The target is N5-carboxyaminoimidazole ribonucleotide mutase, an enzyme of purine biosynthesis. The site is a mostly helical surface with a few adjoining loops, and the binder is a helical minibinder of 87 residues.

Target sequence: MTHLRDTAPADVSIVMGSDSDWPVMAAAAEALEELGISHTVQVVSAHRMPHEMLQHGVDAAAAGYRVVIAGAGGAAHLPGMLASVTPLPVIGVPVPLKQLDGLDSLLSIVQMPAGVPVATVSVGGARNAGLLAARILAAGTDEQALALRSRIEAFQESLRDAAHAKGQALARRLHAADEERPPATTLTPTPEDS

Starting binder: SDEEEFASKLATLKRAIRIVTNIVRNSDDPDEDDLETLKELKELADKVDSDKELLRKTQREFLKFFMYYFFGMSDEEFEAWMDSDDD

Predicted structure:
């Protein structure tokens, strides 16, 4: 995927504090690709690369980015640090670690002082971070924003169609179960889907 | 070049100090000690000129204030954090 280069201009900057965050953060990139949105992916450790982090935040708007998605785990300072120095919207993805199931990450991101907003998605919710970035881009009034809005609407239609199809499949399973209701000597739990 | 990179880092530092100063000044209950620290950092940044070591020291002091203000990190915690290899 050529989007792993640190090359501007692109619409969305995806940053994370460690390459170990990538398995979670990849879903943000995938969502952006599905909607045809350009993006870059970078590891910028607030701990080990504080000057590079500050420079990225200060320079992101001039570099052509419109949204920053920042993932971090544990004491997850990266999203807040970027939000303190950029005028761009920052979407924070709390990356789960073994302990506390990502609650420490979440709390580190959501408890910013007044004046420093971070738009925080659920723990591990990188796909929704990509979808939210798309909605931010689609809120504009130029032709590119309107075209993206149409692609997002089509995506929403596909979700509704999938939900309808699942409801019909359940109704068919329940009808089939009633016609084949087993004798009282059989205990058959419904298999869960995987 | 080295000269362009240095100038870019210095400009970034000065802008970050200004942004954070505005955040602190516009907070609900601005602390005069916090504003004085930021004023001192701005004065140091203005004095850097071409001194790479002073730039690095000023960047470090700004980061220490940043971690204190936004994340509640004590000076001792900051120094331990900066001295660790990772994480």
């Amino acid at each position: 995927m050529t989007h792993l280069r640190d090359t501007a201009p692109a619409d969305v900057s995806i940053v994370m504090g460690s390459d170990s965050d990538w398995p979670v953060m990849a879903a943000a990139a995938e969502a952006l690709e599905e909607l045809g949105i350009s993006h870059t992916v970078q590891v910028v450790s607030a701990h080990r690369m504080p000057h590079e982090m500050l420079q990225h935040g200060v320079d992101a708007a001039a570099a052509g980015y419109r949204v920053v998605i920042a993932g971090a785990g544990g004491a997850a300072h990266l999203p807040g640090m970027l939000a303190s120095v950029t005028p761009l919207p920052v979407i924070g993805v709390p990356v789960p670690l073994k302990q506390l199931d990502g609650l420490d990450s979440l709390l580190s991101i959501v408890q910013m002082p007044a004046g420093v907003p971070v738009a925080t998605v659920s723990v591990g919710g990188a796909r929704n971070a990509g979808l939210l970035a798309a909605r931010i881009l689609a809120a504009g009034t130029d032709e590119q924003a309107l075209a993206l809005r149409s692609r997002i609407e089509a995506f929403q239609e596909s979700l509704r169609d999938a939900a309808h199809a699942k409801g019909q499949a359940l109704a068919r399973r329940l009808h089939a179960a009633d016609e084949e209701r087993p004798p009282a000597t059989t205990l058959t739990p419904t298999p869960e889907d995987s | 070049s080295d000269e362009e990179e240095f100038a870019s880092k210095l400009a970034t530092l000065k802008r970050a100090i200004r942004i954070v100063t505005n955040i602190v000044r516009n907070s609900d209950d601005p602390d005069e000690d916090d504003l004085e620290t930021l004023k001192e950092l701005k004065e140091l940044a203005d004095k850097v000129d071409s001194d790479k070591e002073l730039l690095r020291k000023t960047q470090r002091e700004f980061l220490k204030f940043f971690m204190y203000y936004f994340f509640g990190m004590s000076d001792e915690e900051f120094e331990a954090w900066m001295d660790s290899d990772d994480d």

At the start, binder helix 1 lies against target Q55, V58 and V85. Helix 3 runs from target P50, H51 and L54 across M81 to M112, P113 and V116, and the binder's C-terminal end reaches target A46 and H47. Nothing here is measured: all structures and outcomes are computed predictions. Each round mutates the template, meaning the best design so far.

Round 1 combines K9F, Q59L and F66M. Binder K9 has no steady contact, Q59 hydrogen-bonds to target H51, and F66 rests on target M81 and S84. With these mutations, the binder is predicted to bind far more readily, and it becomes the template. F9 now meets target H51 and Q55, L59 covers P50 and H51, and M66 lies on L54 and M81. Binder L63 also reaches target M81. Better nonpolar packing is a plausible reason, though this round alone cannot divide the credit.

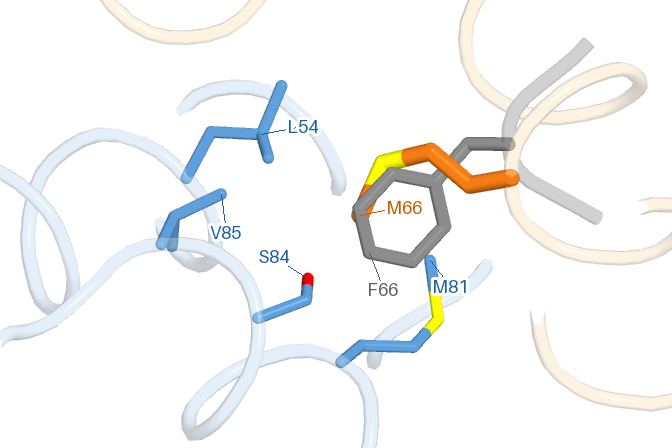
F66M beside target L54, M81, S84 and V85, with the old side chain gray, the new one orange and target residues blue. Dashes in these pictures mark polar contacts in a single prediction; the discussion ignores those that don't recur across predictions.

Round 2 tries M66I, replacing the methionine that spans target L54 and M81. Here the mutation lowers predicted binding sharply, so M66 stays. Isoleucine touches only M81, and binder L63 loses its own contact with that residue. The shorter, beta-branched side chain probably lacks the reach and flexibility to span the patch.

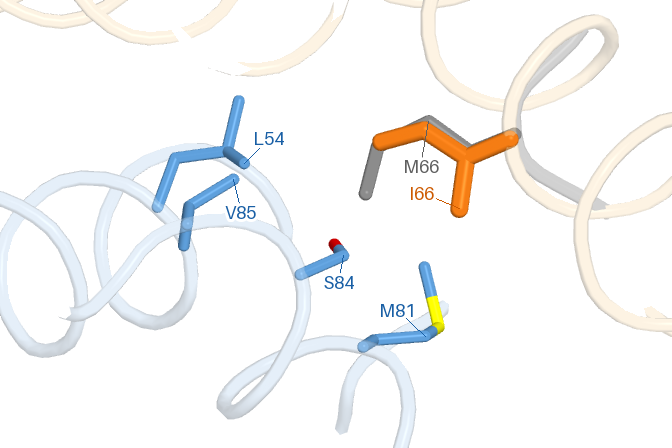
M66I with target L54, M81, S84 and V85.

Round 3 makes T12N in helix 1, where threonine sits against target L54, Q55 and V58. The modelled affinity trails the template's by a wide margin, and T12 is kept. Asparagine still touches Q55 and adds a hydrogen bond to target D59, but lets go of L54 and V58. The new polar bond apparently cannot repay the nonpolar packing that threonine's methyl group allows.

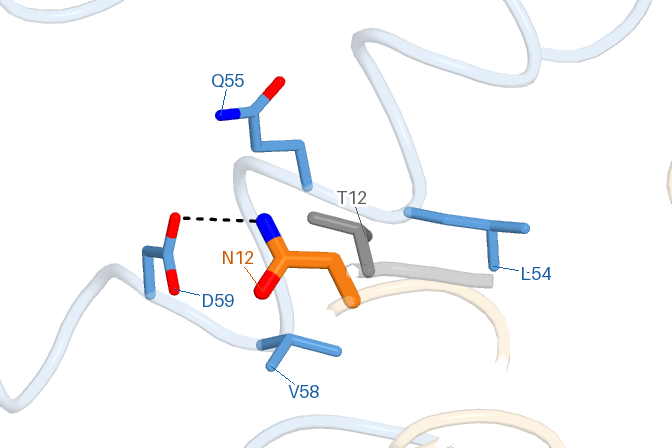
T12N with target L54, Q55, V58 and D59.

Round 4 tests L63I, at a leucine touching target P50 and M81. Once it is introduced, the predicted interaction persists essentially unaltered, and the template keeps L63. Isoleucine holds both contacts and adds target L54, while binder F9 loses target Q55 and binder T12 loses target V58. The gain and the losses may simply cancel.

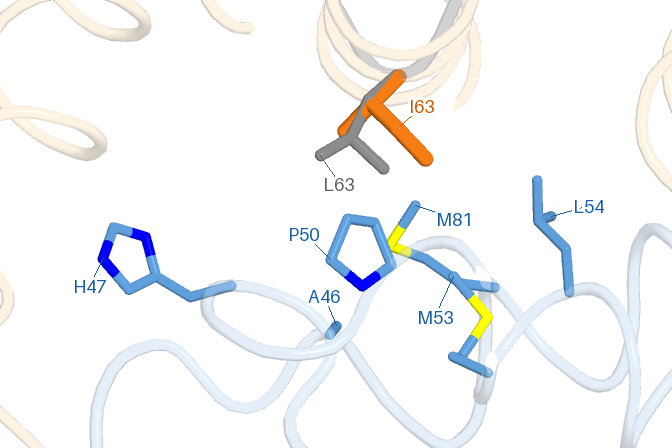
L63I with target A46, H47, P50, M53, L54 and M81.

Round 5 is F9P, removing the ring that lies on target H51 and Q55. Computationally, this binder binds comparably to the template, which stays as it is. Proline keeps H51, and binder T12 picks up H51 while losing target V58. The hydrogen bond from binder S8 to target Q55 also goes. Proline often strains a helix, so its tolerance suggests that this position asks little of its side chain.

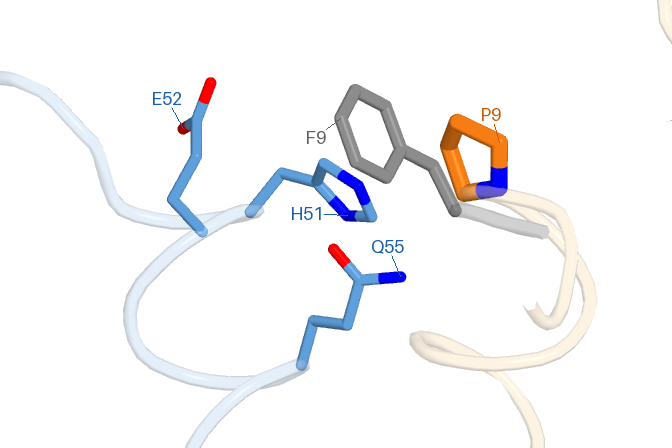
F9P with target H51, E52 and Q55.

Round 6 puts I23T on the binder, where isoleucine contacts target S84 and V116. Predicted binding is up against the template, and T23 is carried forward. Threonine only grazes V116, and binder L63 slips off target M81. A smaller, more polar residue may suit this edge of the site, but the contacts do not explain the gain.

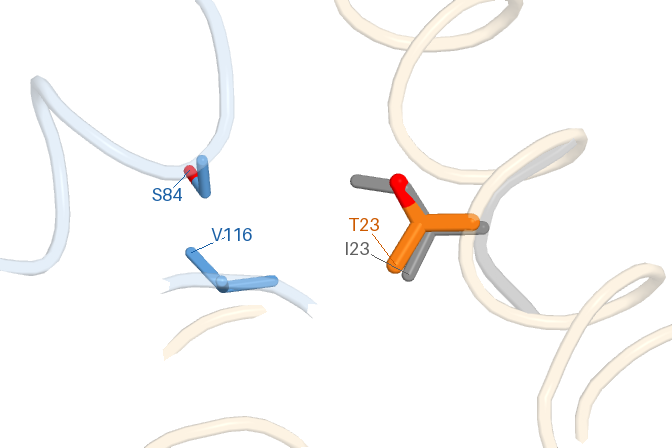
I23T with target S84 and V116.

Round 7 pairs F62V with D86R. Binder F62 leans on target L54, and D86, in the tail, has a backbone hydrogen bond with target H47. With both mutations, the binder is expected to bind far less readily, and neither is kept. V62 has no steady contact and R86 only brushes H47. Binder L55 also loses target H51, and binder D87 loses its backbone bond to target H77. Lost aromatic packing, the reversed charge or both could be responsible.

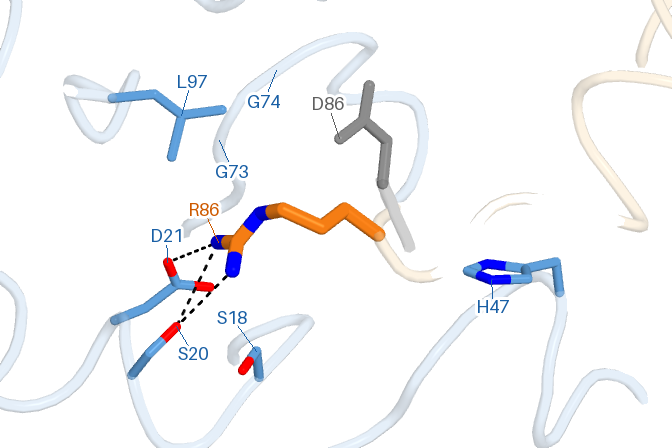
D86R with target S18, S20, D21, H47, G73, G74 and L97.

Round 8 tries L59Q, restoring the starting residue where leucine covers target P50 and H51. Here the reversion lowers computed binding, so L59 stays. Glutamine hydrogen-bonds to H51 again but gives up P50, while binder F9 loses target Q55 and binder L55 loses target H51. This isolates one part of round 1, and suggests that nonpolar cover at this position is worth more than the hydrogen bond.

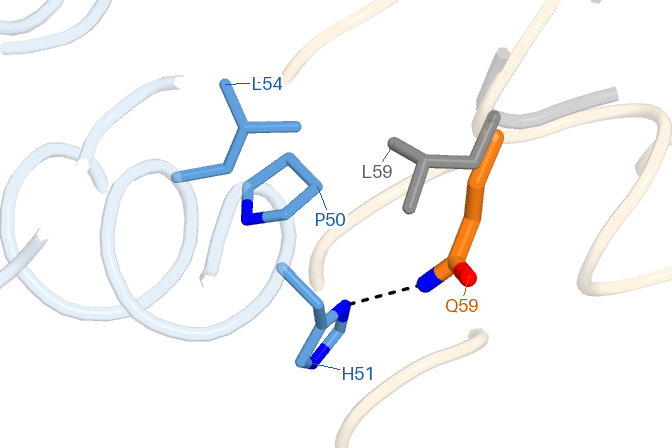
L59Q with target P50, H51 and L54.

Round 9 makes M66Y, again at the methionine on target L54 and M81. The predicted affinity falls far short of the template's, and the mutation is dropped. Tyrosine contacts target M81 and S84, with hydrogen bonds to S84 and the backbone of G80 and M81. However, it misses L54, and binder L55 comes off target H51. Isoleucine also misses L54, which points to that contact as a likely reason methionine fits.

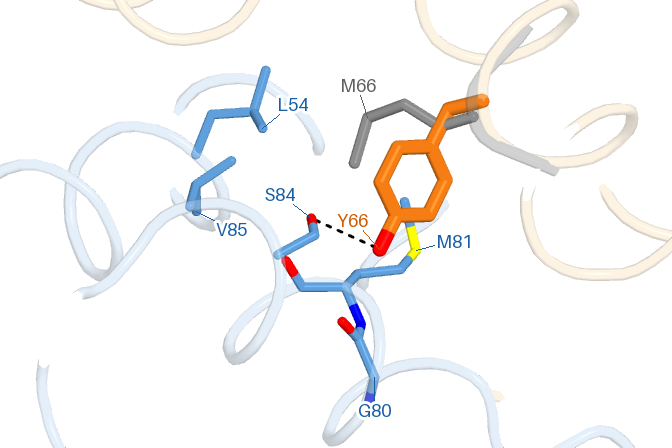
M66Y with target L54, G80, M81, S84 and V85.

Round 10 changes the binder's C-terminal residue with D87M. The aspartate touches target G17, S45 and H47, and hydrogen-bonds to S45, H47 and the backbone of A46, H47 and H77. Once methionine is introduced, the modelled interaction weakens, so D87 is retained. M87 makes no lasting contact, and binder D86 loses its bond to target H47. Presumably a nonpolar side chain cannot stand in for a carboxylate among these hydrogen-bond donors.

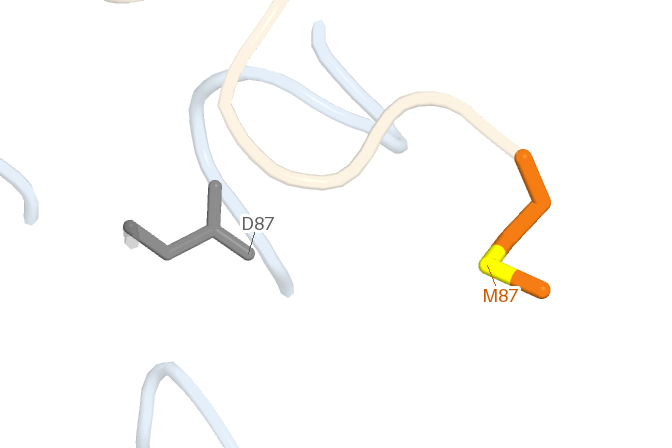
D87M, with the old binder laid onto the new pose and no target residue near enough to draw.

Round 11 tests R15W, at an arginine resting against target V58. Computationally, this binder binds much less favorably than the template, and R15 stays. Tryptophan still touches V58, but binder F9 loses target Q55 and binder L55 loses target H51. The rigid, bulky ring may shift how the helices sit, though these small changes hardly account for so large a drop.

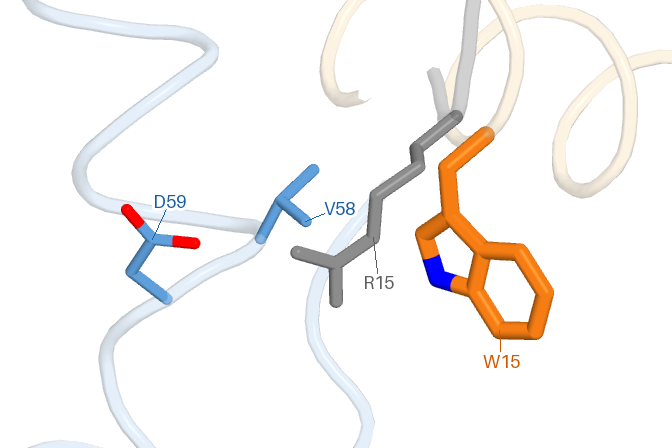
R15W with target V58 and D59.

Round 12 puts F9N on the binder, exchanging the ring on target H51 and Q55 for a small amide. Predicted binding is flat, and the template is unchanged. Asparagine keeps only H51, and binder W81 gains target M81. As with proline, the aromatic ring looks dispensable.

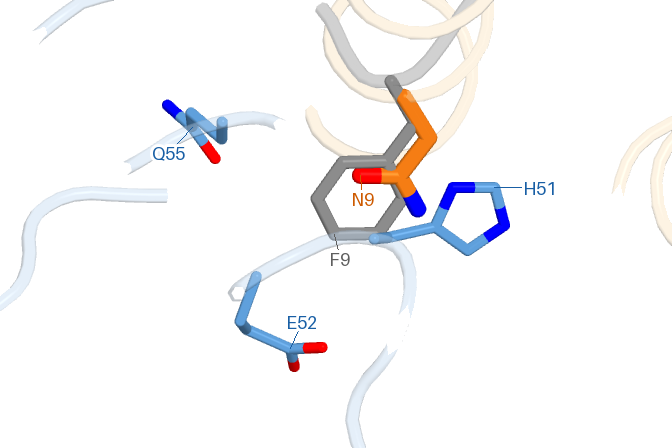
F9N with target H51, E52 and Q55.

Round 13 tries F9M at the same contact with target H51 and Q55. The binder is predicted to bind about as before, so F9 remains. Methionine touches H51 alone, binder L63 regains target M81, and binder L55 loses target H51. A flexible nonpolar chain seems to offer no more here than a polar one.

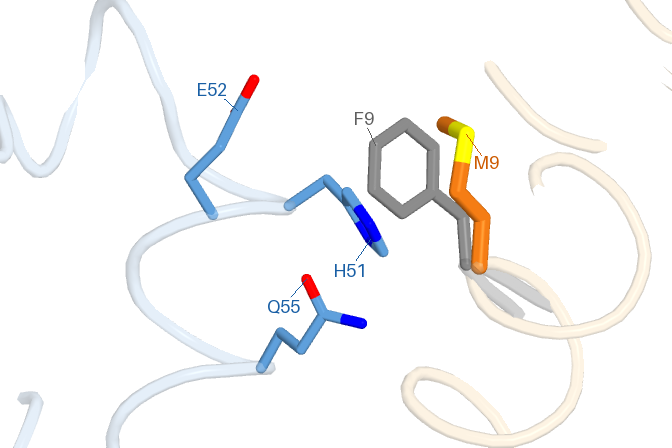
F9M with target H51, E52 and Q55.

Round 14 combines T12V, V24A and Y68K. Binder T12 touches target L54, Q55 and V58, while V24 and Y68 have no steady target contact. Here the mutations lower predicted binding, and all are discarded. V12 keeps threonine's packing partners, and A24 and K68 stay off the target. Elsewhere, binder S8 loses its bond to target Q55, L55 its contact with target H51, and D87 its backbone bond to target H77. The cause could be the missing threonine hydroxyl or changes within the binder's own fold.

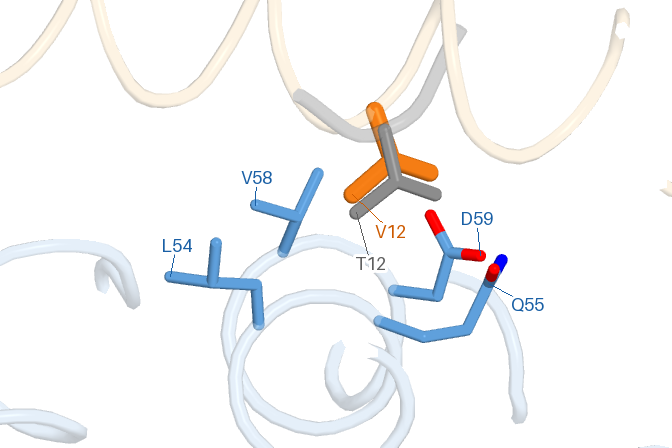
T12V with target L54, Q55, V58 and D59.

Round 15 pairs F6V with R56E, at binder positions that have no steady target contact. The predicted affinity exceeds the template's, and both are carried forward. V6 stays off the target, E56 hydrogen-bonds to target H51, and binder T12 gains a hydrogen bond to target Q55. A carboxylate is a natural partner for histidine, which makes E56 a tempting explanation, but neither mutation is tested alone.

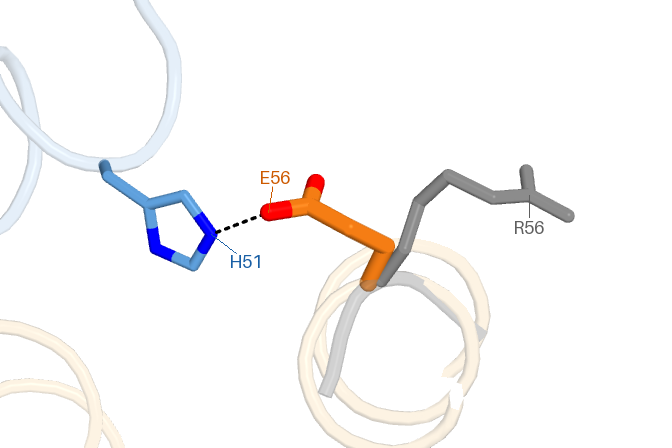
R56E with target H51.

Round 16 makes F9K, returning the starting lysine in place of the ring on target H51 and Q55. Once it is introduced, the computed interaction holds at about the same strength, and the template keeps F9. Lysine touches H51, while binder S8 and T12 lose their hydrogen bonds to target Q55. This suggests that those bonds are not essential, and that K9F contributes little in round 1.

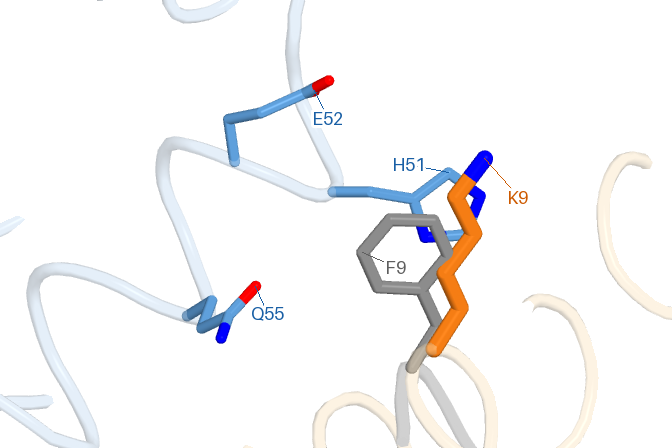
F9K with target H51, E52 and Q55.

Round 17 tests R15E, reversing the charge of the residue on target V58. Computationally, the binder binds on a par with the template, so R15 stays. Glutamate keeps the V58 contact. Read alongside tryptophan, this suggests that a slim, flexible side chain matters more here than the sign of its charge.

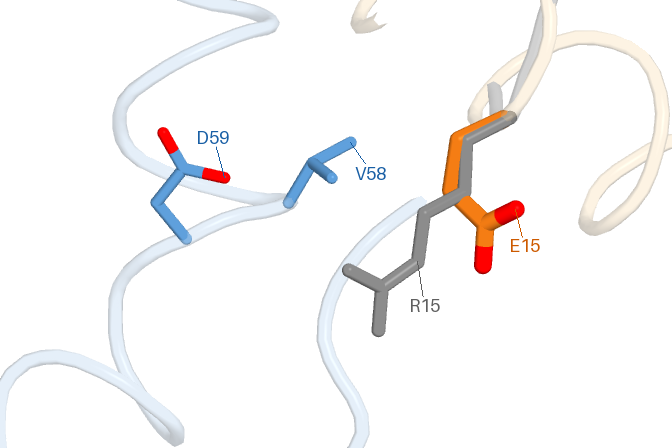
R15E with target V58 and D59.

Round 18 puts L55V on the binder, shortening a leucine that touches target H51. Predicted binding is down against the template, and L55 is kept. Valine makes no steady contact, and target Q55 loses both its contact with binder F9 and its hydrogen bond with binder T12. Valine is probably too short to reach the histidine.

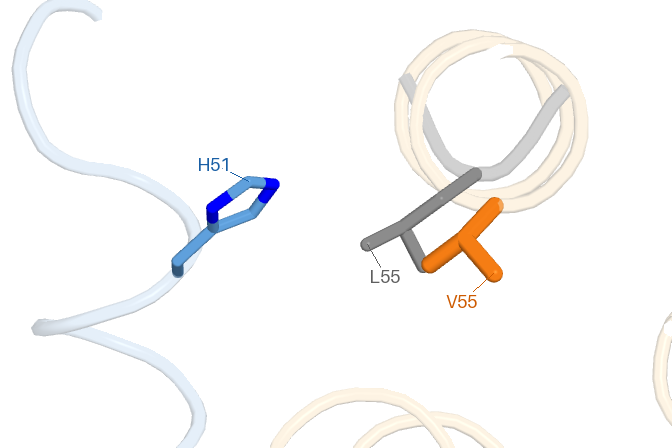
L55V with target H51.

The best design overall is the template from round 15, carrying F6V, K9F, I23T, R56E, Q59L and F66M. It is predicted to bind far better than the start, and its interface is modelled with confidence.

Final binder: SDEEEVASFLATLKRAIRIVTNTVRNSDDPDEDDLETLKELKELADKVDSDKELLEKTLREFLKFMMYYFFGMSDEEFEAWMDSDDD

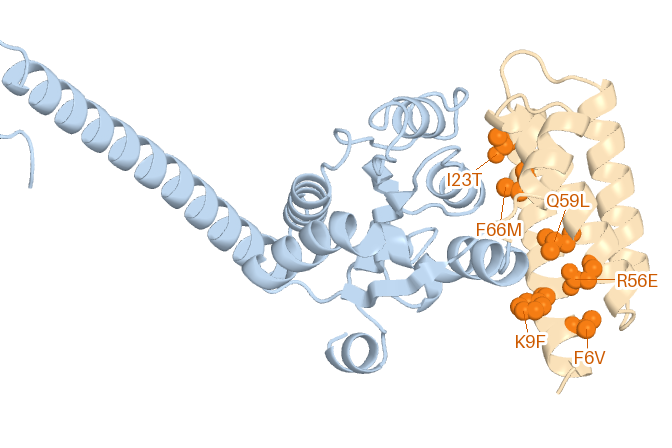
The final complex, with the target pale blue, the binder pale orange and side chains that differ from the start as orange spheres.

For this target, the predictions favor a nonpolar face on binder helix 3 with enough reach: L55 on target H51, L59 on P50 and H51, and a flexible M66 spanning L54 and M81. Binder F62 on target L54 looks worth keeping, although it is only changed in a pair, and position 63 accepts leucine or isoleucine. Binder M67, F70, F71, M73 and W81 extend the interface around target H77, M81 and M112, but are never varied.

At the edges of the binder's interface, the predictions favor threonine at 12 and 23, and glutamate at 56 together with valine at 6. They also prefer aspartate to methionine at 87, although the final model shows no steady contact there. Binder position 9 tolerates everything tried, and 15 takes either charge. The changes to avoid are isoleucine or tyrosine at 66, valine at 55, tryptophan at 15, and swaps that buy a hydrogen bond at the cost of nonpolar contact with target P50, L54 or V58.